A phenylalanine sits on one helix of the target, a DUF7793 domain-containing protein from Cytophagales, beside a cluster of isoleucines. Polar side chains and lysine-bearing loops surround this greasy patch, the site addressed by an 89-residue minibinder. Every structure and effect described here came from computation, and none was measured.

Target sequence: MIRKQRETDKVKFRLGADKVLYIECAPNTIMTLQDGKESTKIGHELTEGKPHPLLCDLTNVVKMTQECRQHFAGPEHAEIFNKCALIITSPISRIIGNFFLGANKPLKPTKLFTSREAGLKWLKEK

Starting binder: LYELLDKLFDKAQDSGSPEKFKAITIVTALARKLKKASGIEDEDYDYFDEEYYDEVMSEHTEEEAIKTLEDNFTEEELAKIVEGLKKLQ

In silico complex, binder last:
């Protein structure tokens, strides 16, 4: 049986029936490089190596280290997705998300949203 | 320049200072504007955030922006930022 959900100490992953990989964090999460690499590995396992639309909710993230941001913007993580909607509903998540797009510059289409509904609509447009 | 901003962002996250985040955003917005004017930018993966950066830039006069940078970066950091911005022109 292929698992549709995974959970670590910090991150929950769900592959929806709509083929969107949903990712969200536990409250007050600090994401390090190891956390980023583990997330990419789990994403590979859930998607069976096929790039999927990604909905990543940053609401509960309070810090993302330089190395983690570089990893998520880099080629290894880019293998698991074709589009990424970042949900930025908290003040710090808005700051992290905007810096990520403006300075780290992800390798695949990535856009910020203040709601999951708007993000899902965008993920399904192409 | 972006490597320096990345390190400064890490430090801002540790301090939690809204003003330090704002200073970094101002520099990032300037850098993006200069790259677009120079024609260097040829990646189309950044679907955000002209509105966010425009909003931050519109909240400051040029004098207020300069003061924010001076208040939040050391002299050495500012010199490196200015040098990095000039290279984008």
């Amino acid at each position: 049986m292929i698992r549709k959900q995974r959970e670590t100490d910090k991150v929950k992953f769900r592959l929806g029936a709509d083929k969107v990989l949903y990712i969200e964090c536990a409250p007050n999460t600090i994401m390090t490089l190891q956390d980023g690499k583990e997330s990419t590995k789990i994403g590979h396992e859930l998607t069976e190596g096929k790039p999927h639309p990604l909905l990543c909710d940053l609401t509960n993230v309070v810090k993302m280290t330089q190395e983690c941001r570089q990893h998520f913007a880099g080629p290894e993580h880019a293998e698991i997705f074709n589009k990424c909607a970042l949900i930025i509903t908290s003040p710090i998540s808005r700051i992290i998300g905007n810096f990520f797009l403006g300075a780290n510059k992800p390798l695949k289409p990535t856009k910020l949203f203040t709601s999951r509904e708007a993000g899902l609509k965008w993920l399904k447009e192409k | 320049l972006y490597e320096l901003l990345d390190k400064l962002f890490d430090k801002a996250q540790d301090s939690g200072s809204p003003e330090k985040f704002k200073a970094i955003t101002i520099v990032t917005a300037l850098a993006r504007k200069l790259k677009k004017a120079s024609g260097i930018e040829d990646e189309d993966y950044d679907y955000f955030d002209e509105e966010y950066y425009d909003e931050v830039m519109s909240e400051h006069t040029e004098e207020e922006a300069i003061k924010t940078l001076e208040d939040n970066f050391t002299e050495e950091e500012l010199a490196k930022i200015v040098e990095g911005l000039k290279k984008l022109q």

In the starting model, that phenylalanine, the target's F99, met the binder's L5 and F9 from helix 1 and I24 from helix 2. Aspartates on helix 1 paired with the target's R69 and K63, a binder loop ran along target residues L107 to L112, and helix 3 reached the target's R94 and N98. Each mutant was made from, and compared with, the best design so far, called the parent sequence.

## Y2W and F48Y

Together, Y2W and F48Y made essentially no change to predicted binding, so the parent sequence stayed. In helix 1, tryptophan kept the tyrosine's contact with the target's A103 and traded K105 for G102. In the loop, either ring at position 48 only grazed the target's L101.

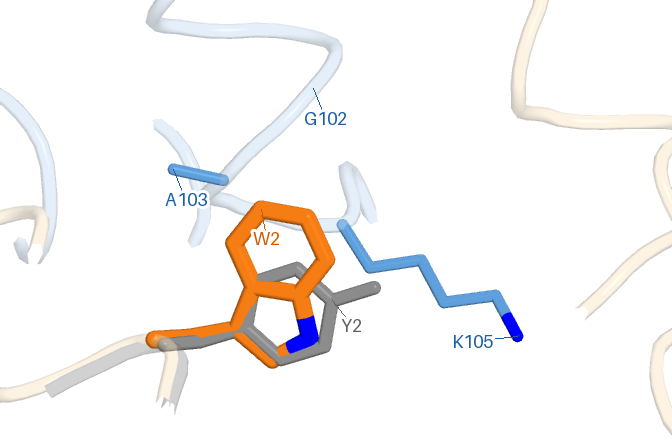
Y2W near G102, A103 and K105, with the old side chain gray, the new one orange and target residues blue. Throughout, dashed lines are the polar contacts of just the one model drawn; only those that persist from model to model count as bonds in the text.

## Y47H

Y47H left the binder's modelled hold about as it was and was not adopted. The loop tyrosine had lain against the target's P109, T110, K111 and W122. Histidine reached only T110 and K111, suggesting that a smaller aromatic ring could suffice here.

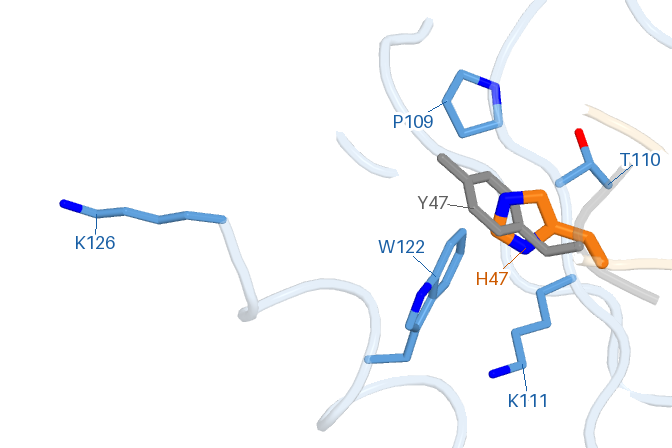
Y47H with the target's P109, T110, K111 and W122.

## Y45W

The Y45W mutation enhanced predicted affinity and was carried forward. This loop tyrosine had touched the target's L107, K108 and P109, while tryptophan rested on just K108 and P109. The contacts alone did not explain the gain, though a broader ring may cover proline and the hydrocarbon part of lysine better.

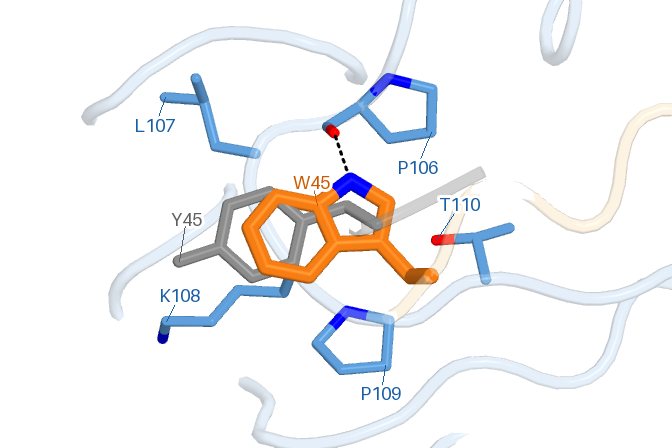
Y45W beside target residues P106 to T110.

## D6S and F9D

The mutant carrying D6S and F9D was predicted to be far less able to bind, and could not be placed reliably on the target. In helix 1, D6 had formed a salt bridge with the target's R69 and hydrogen bonds with Q70 and N104, while F9 had nestled among the target's R69, I95, I96 and F99. Removing the charge pair or putting a carboxylate in a greasy patch could each have been responsible.

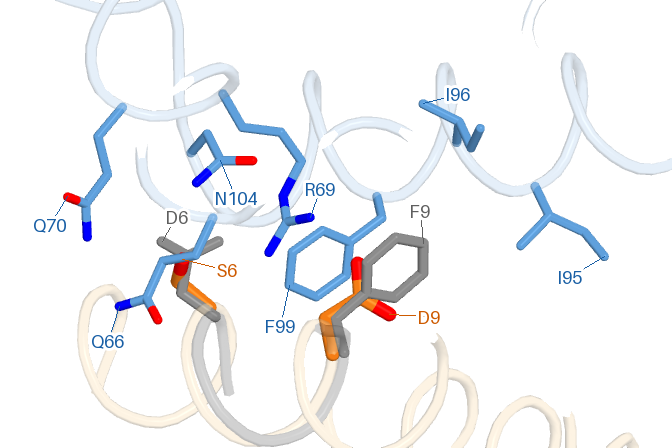
D6S and F9D laid onto the parent's pose, near the target's R69, I95, I96 and F99.

## L5T and Y47Q

The computed binding outcome for L5T with Y47Q was a large loss, with no dependable bound arrangement. The binder's L5 had leaned on the target's F99, and its Y47 on T110, K111 and W122. Both replacements offered less nonpolar surface, but their effects could not be separated.

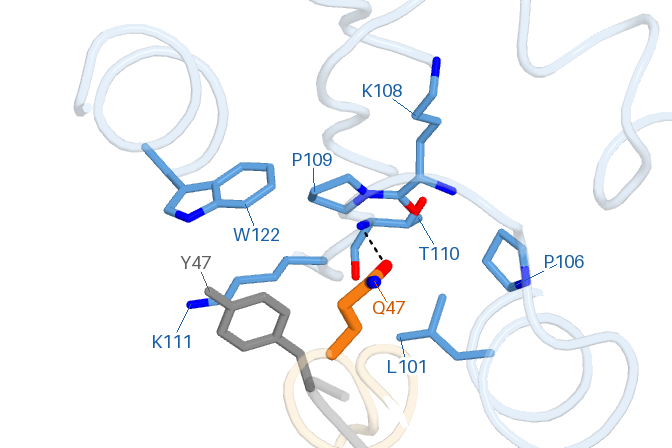
Y47Q with the target's T110, K111 and W122.

## D10N

D10N was a steep regression in predicted binding. Asparagine kept this helix 1 position's hydrogen bond to the backbone of the target's Q66, but lost the salt bridge to R69 and the contact with T65. The two side chains are nearly the same shape, so the missing negative charge was the likely cause.

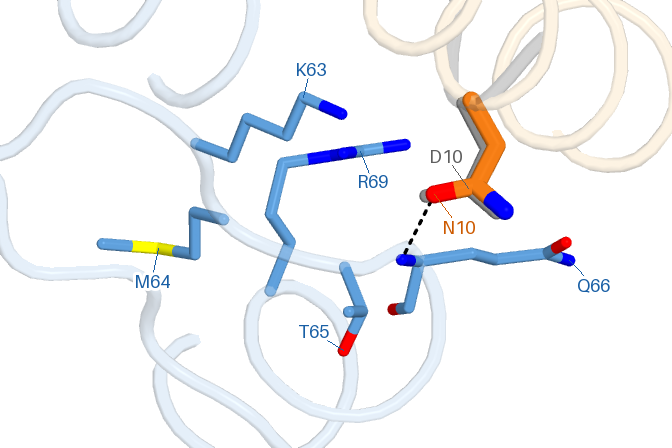
D10N with the target's T65, Q66 and R69.

## D49S

D49S loosened the predicted hold. The loop aspartate had hydrogen-bonded to the target's N98, whereas the shorter serine touched L101 instead. The binder's Y53 also stopped resting against N98, so weaker engagement of that asparagine may explain the loss.

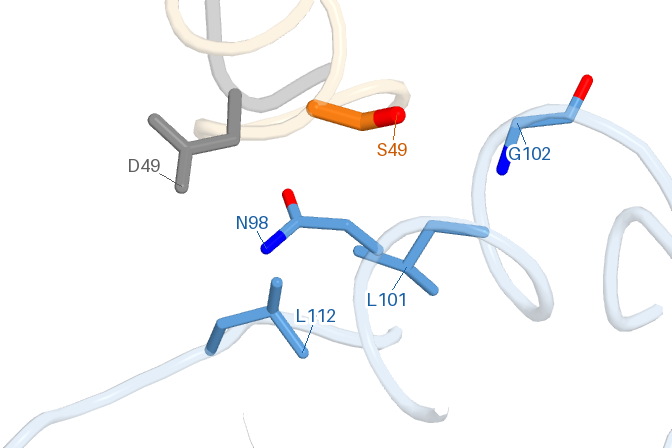
D49S near the target's N98, L101, G102 and L112.

## D10L and W45K

Combining D10L and W45K sharply reduced predicted affinity and left the binder's placement uncertain. Leucine could not replace the salt bridge to the target's R69, and lysine put a positive charge where a ring had covered the target's K108 and P109. Either might have been costly.

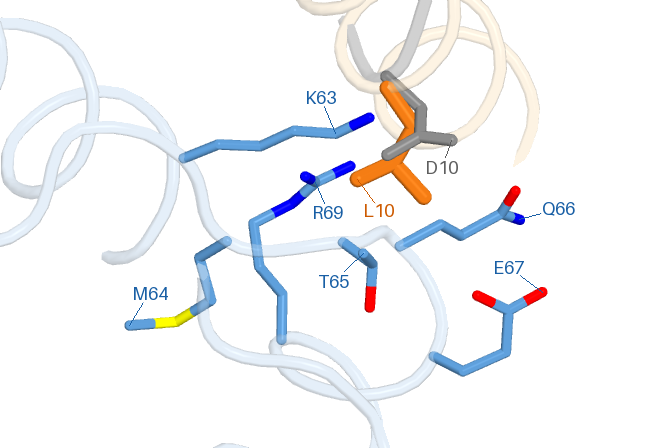
D10L laid onto the parent's pose, near the target's T65, Q66 and R69.

## Q13L

The Q13L mutant was expected to be much less able to bind, and no trustworthy complex emerged. In helix 1, glutamine had lain along the target's K63 and hydrogen-bonded to the backbone of M64. Leucine has similar bulk but no polar tip, which pointed to that bond as an anchor.

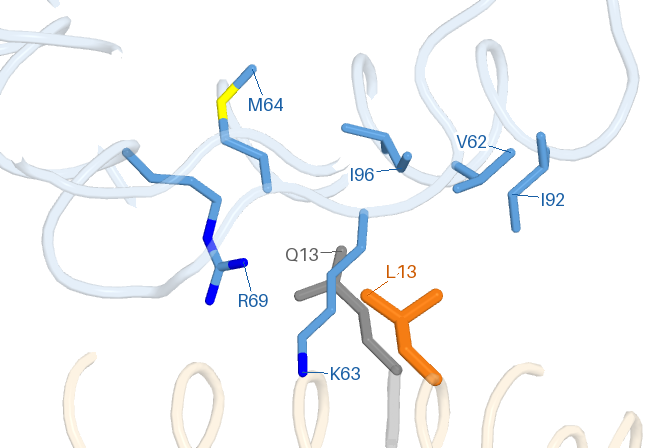
Q13L with the target's K63, M64 and R69.

## D10N and Y47E

For D10N with Y47E, the predicted result was a heavy loss, without a settled binding position. D10N alone had already broken the salt bridge to the target's R69 and fared badly. That left unclear what glutamate cost in place of the loop ring facing the target's T110, K111 and W122.

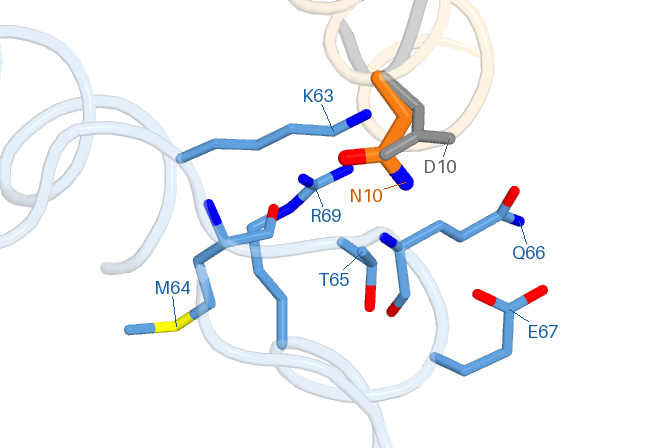
D10N laid onto the parent's pose, beside the target's Q66, E67 and R69.

## T28Q and D46L

T28Q and D46L improved predicted binding, and both joined W45 in the parent sequence. In helix 2, position 28 shifted its contact from the target's G102 to F99. In the loop, D46 had lacked a steady partner, but leucine settled against the target's L101, K105 and P106.

The binder also gained a salt bridge from E43 to the target's K105 and a backbone hydrogen bond from W45 to the target's T110. The new nonpolar packing was a plausible benefit, although neither mutation was tested alone.

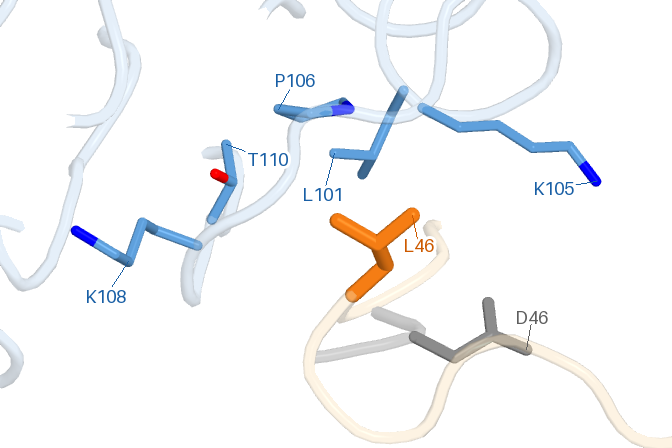
D46L among the target's L101, K105 and P106.

## L46Y

L46Y left the modelled grip looser. Tyrosine kept leucine's partners and added hydrogen bonds to the target's backbone at L101 and K105. However, the binder's E43 lost its salt bridge, and its W45 lost a hydrogen bond to the backbone of the target's P106. The larger ring may have fitted at its neighbours' expense.

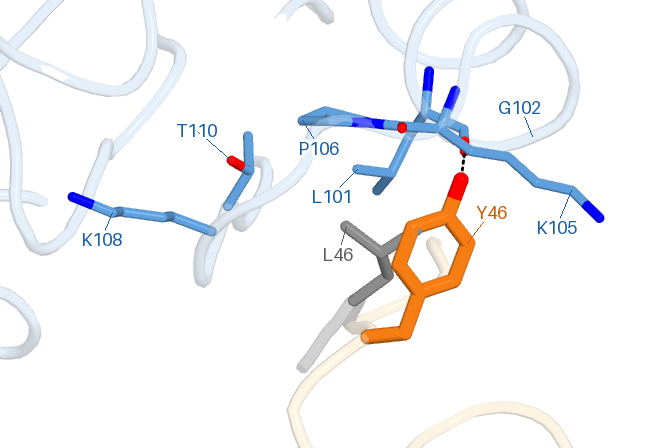
L46Y with the target's L101, K105 and P106.

## D6Y and Q28G

The D6Y and Q28G pair greatly reduced computed affinity, yielding no reliable complex. Tyrosine removed the carboxylate that had linked the target's Q66, R69, Q70 and N104. Glycine removed a side chain touching the target's F99 and may have weakened helix 2. The blame could not be divided.

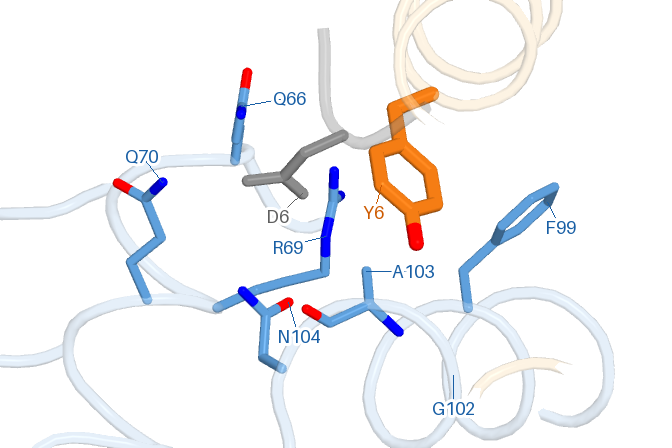
D6Y near the target's Q66, R69, Q70 and N104.

## I24M and Y47L

With I24M and Y47L, the binder was predicted to be far less able to bind. Methionine in helix 2 still touched the target's F99. Leucine in the loop kept the target's K111 but lost W122, and the backbone hydrogen bonds from binder positions 45 and 47 to the target's T110 disappeared. A flat ring at 47 may help align the loop, though methionine could also have contributed.

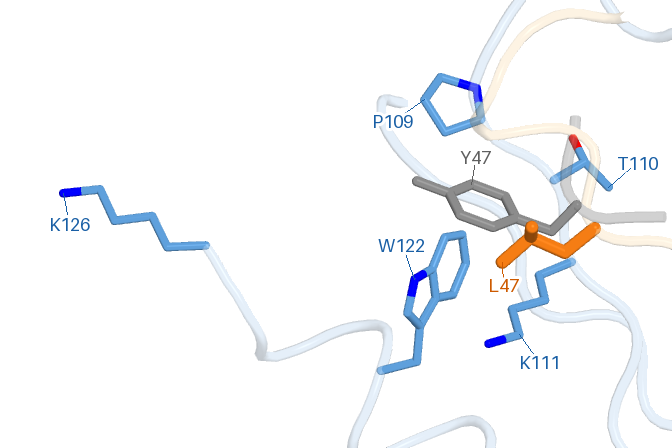
Y47L with the target's T110, K111 and W122.

## F48I

The predicted binding outcome for F48I was a gain, and it entered the parent sequence. The loop phenylalanine had by now been resting on the target's G102. Isoleucine met L101 instead, and the binder's Y47 added packing against the target's T110. A compact, branched side chain apparently fitted better, even though the binder's E43 lost its salt bridge.

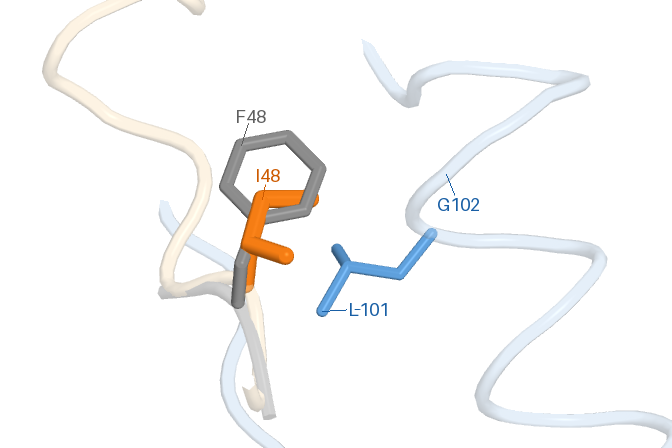
F48I beside the target's L101 and G102.

## L5A

L5A was a large step back in modelled binding. Alanine in helix 1 still touched the target's F99, but the binder's I24 no longer did. Leucine's bulk probably helped both helices close around that ring.

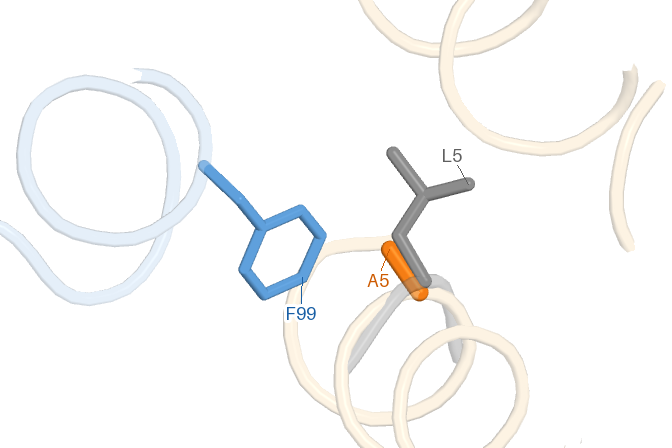
L5A beside the target's F99.

## W45N

W45N left the predicted hold much looser. Tryptophan had covered the target's L107 to P109 and hydrogen-bonded to the backbone at P106 and T110, a stretch that asparagine merely brushed. The binder's L46 also let go of the target's L101 and P106, suggesting that the big ring had seated this part of the loop.

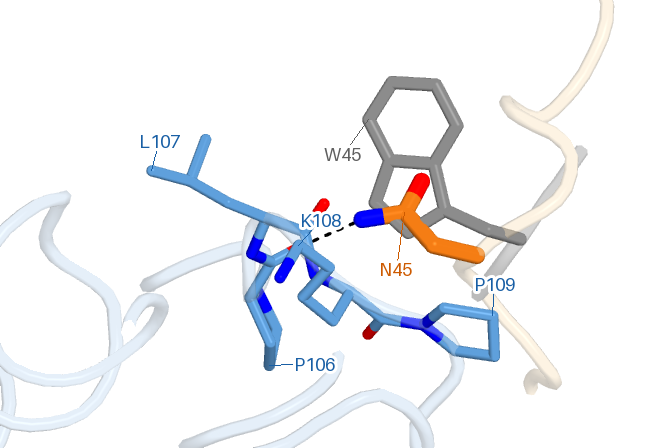
W45N along target residues P106 to P109.

## F21I

The F21I mutation strongly reduced predicted affinity. From helix 2, phenylalanine had spanned the target's I92 and I95, while isoleucine reached only I95. The binder's D10 also lost its salt bridge to the target's R69, so the shorter side chain may have unsettled helix 1 too.

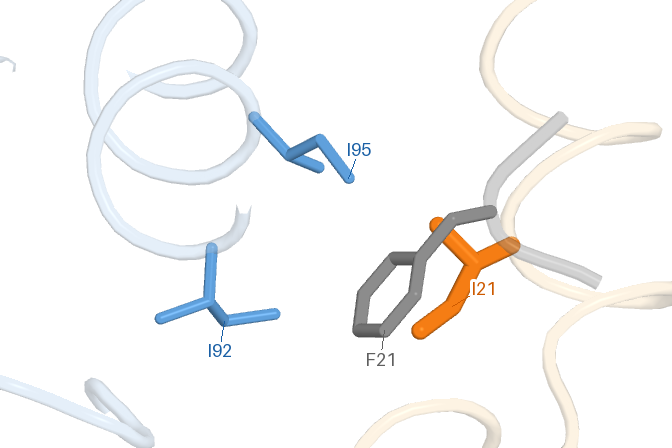
F21I with the target's I92 and I95.

## What the predictions favored

The best design carried T28Q, Y45W, D46L and F48I. Its predicted binding was far better than the start's, and its interface was modelled with confidence.

Final binder: LYELLDKLFDKAQDSGSPEKFKAITIVQALARKLKKASGIEDEDWLYIDEEYYDEVMSEHTEEEAIKTLEDNFTEEELAKIVEGLKKLQ

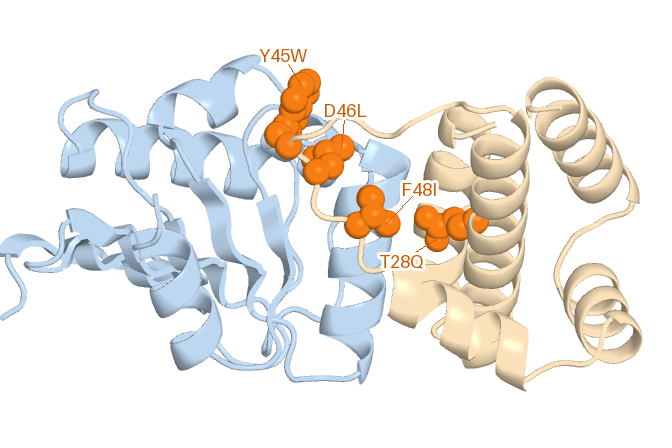
The final complex, with the target pale blue, the binder pale orange and side chains that differ from the start as orange spheres.

On the binder's helices, the predictions favored full-sized hydrophobic side chains over the target's F99 and nearby isoleucines: leucine at 5, phenylalanine at 21 and probably phenylalanine at 9. Beside them, they favored aspartate at 10, and probably at 6, for the target's R69, plus glutamine at 13 for the backbone of the target's M64. Positions 6 and 9 were changed only in double mutants.

In the binder's loop, they favored tryptophan at 45, leucine over tyrosine at 46, probably an aromatic ring at 47, isoleucine at 48 and aspartate over serine at 49. The gains all involved nonpolar side chains in this loop, facing the target from L101 to P109. The changes to avoid, by these predictions, were shrinking the anchors at 5, 21 and 45, neutralizing D10 and removing the polar tip of Q13.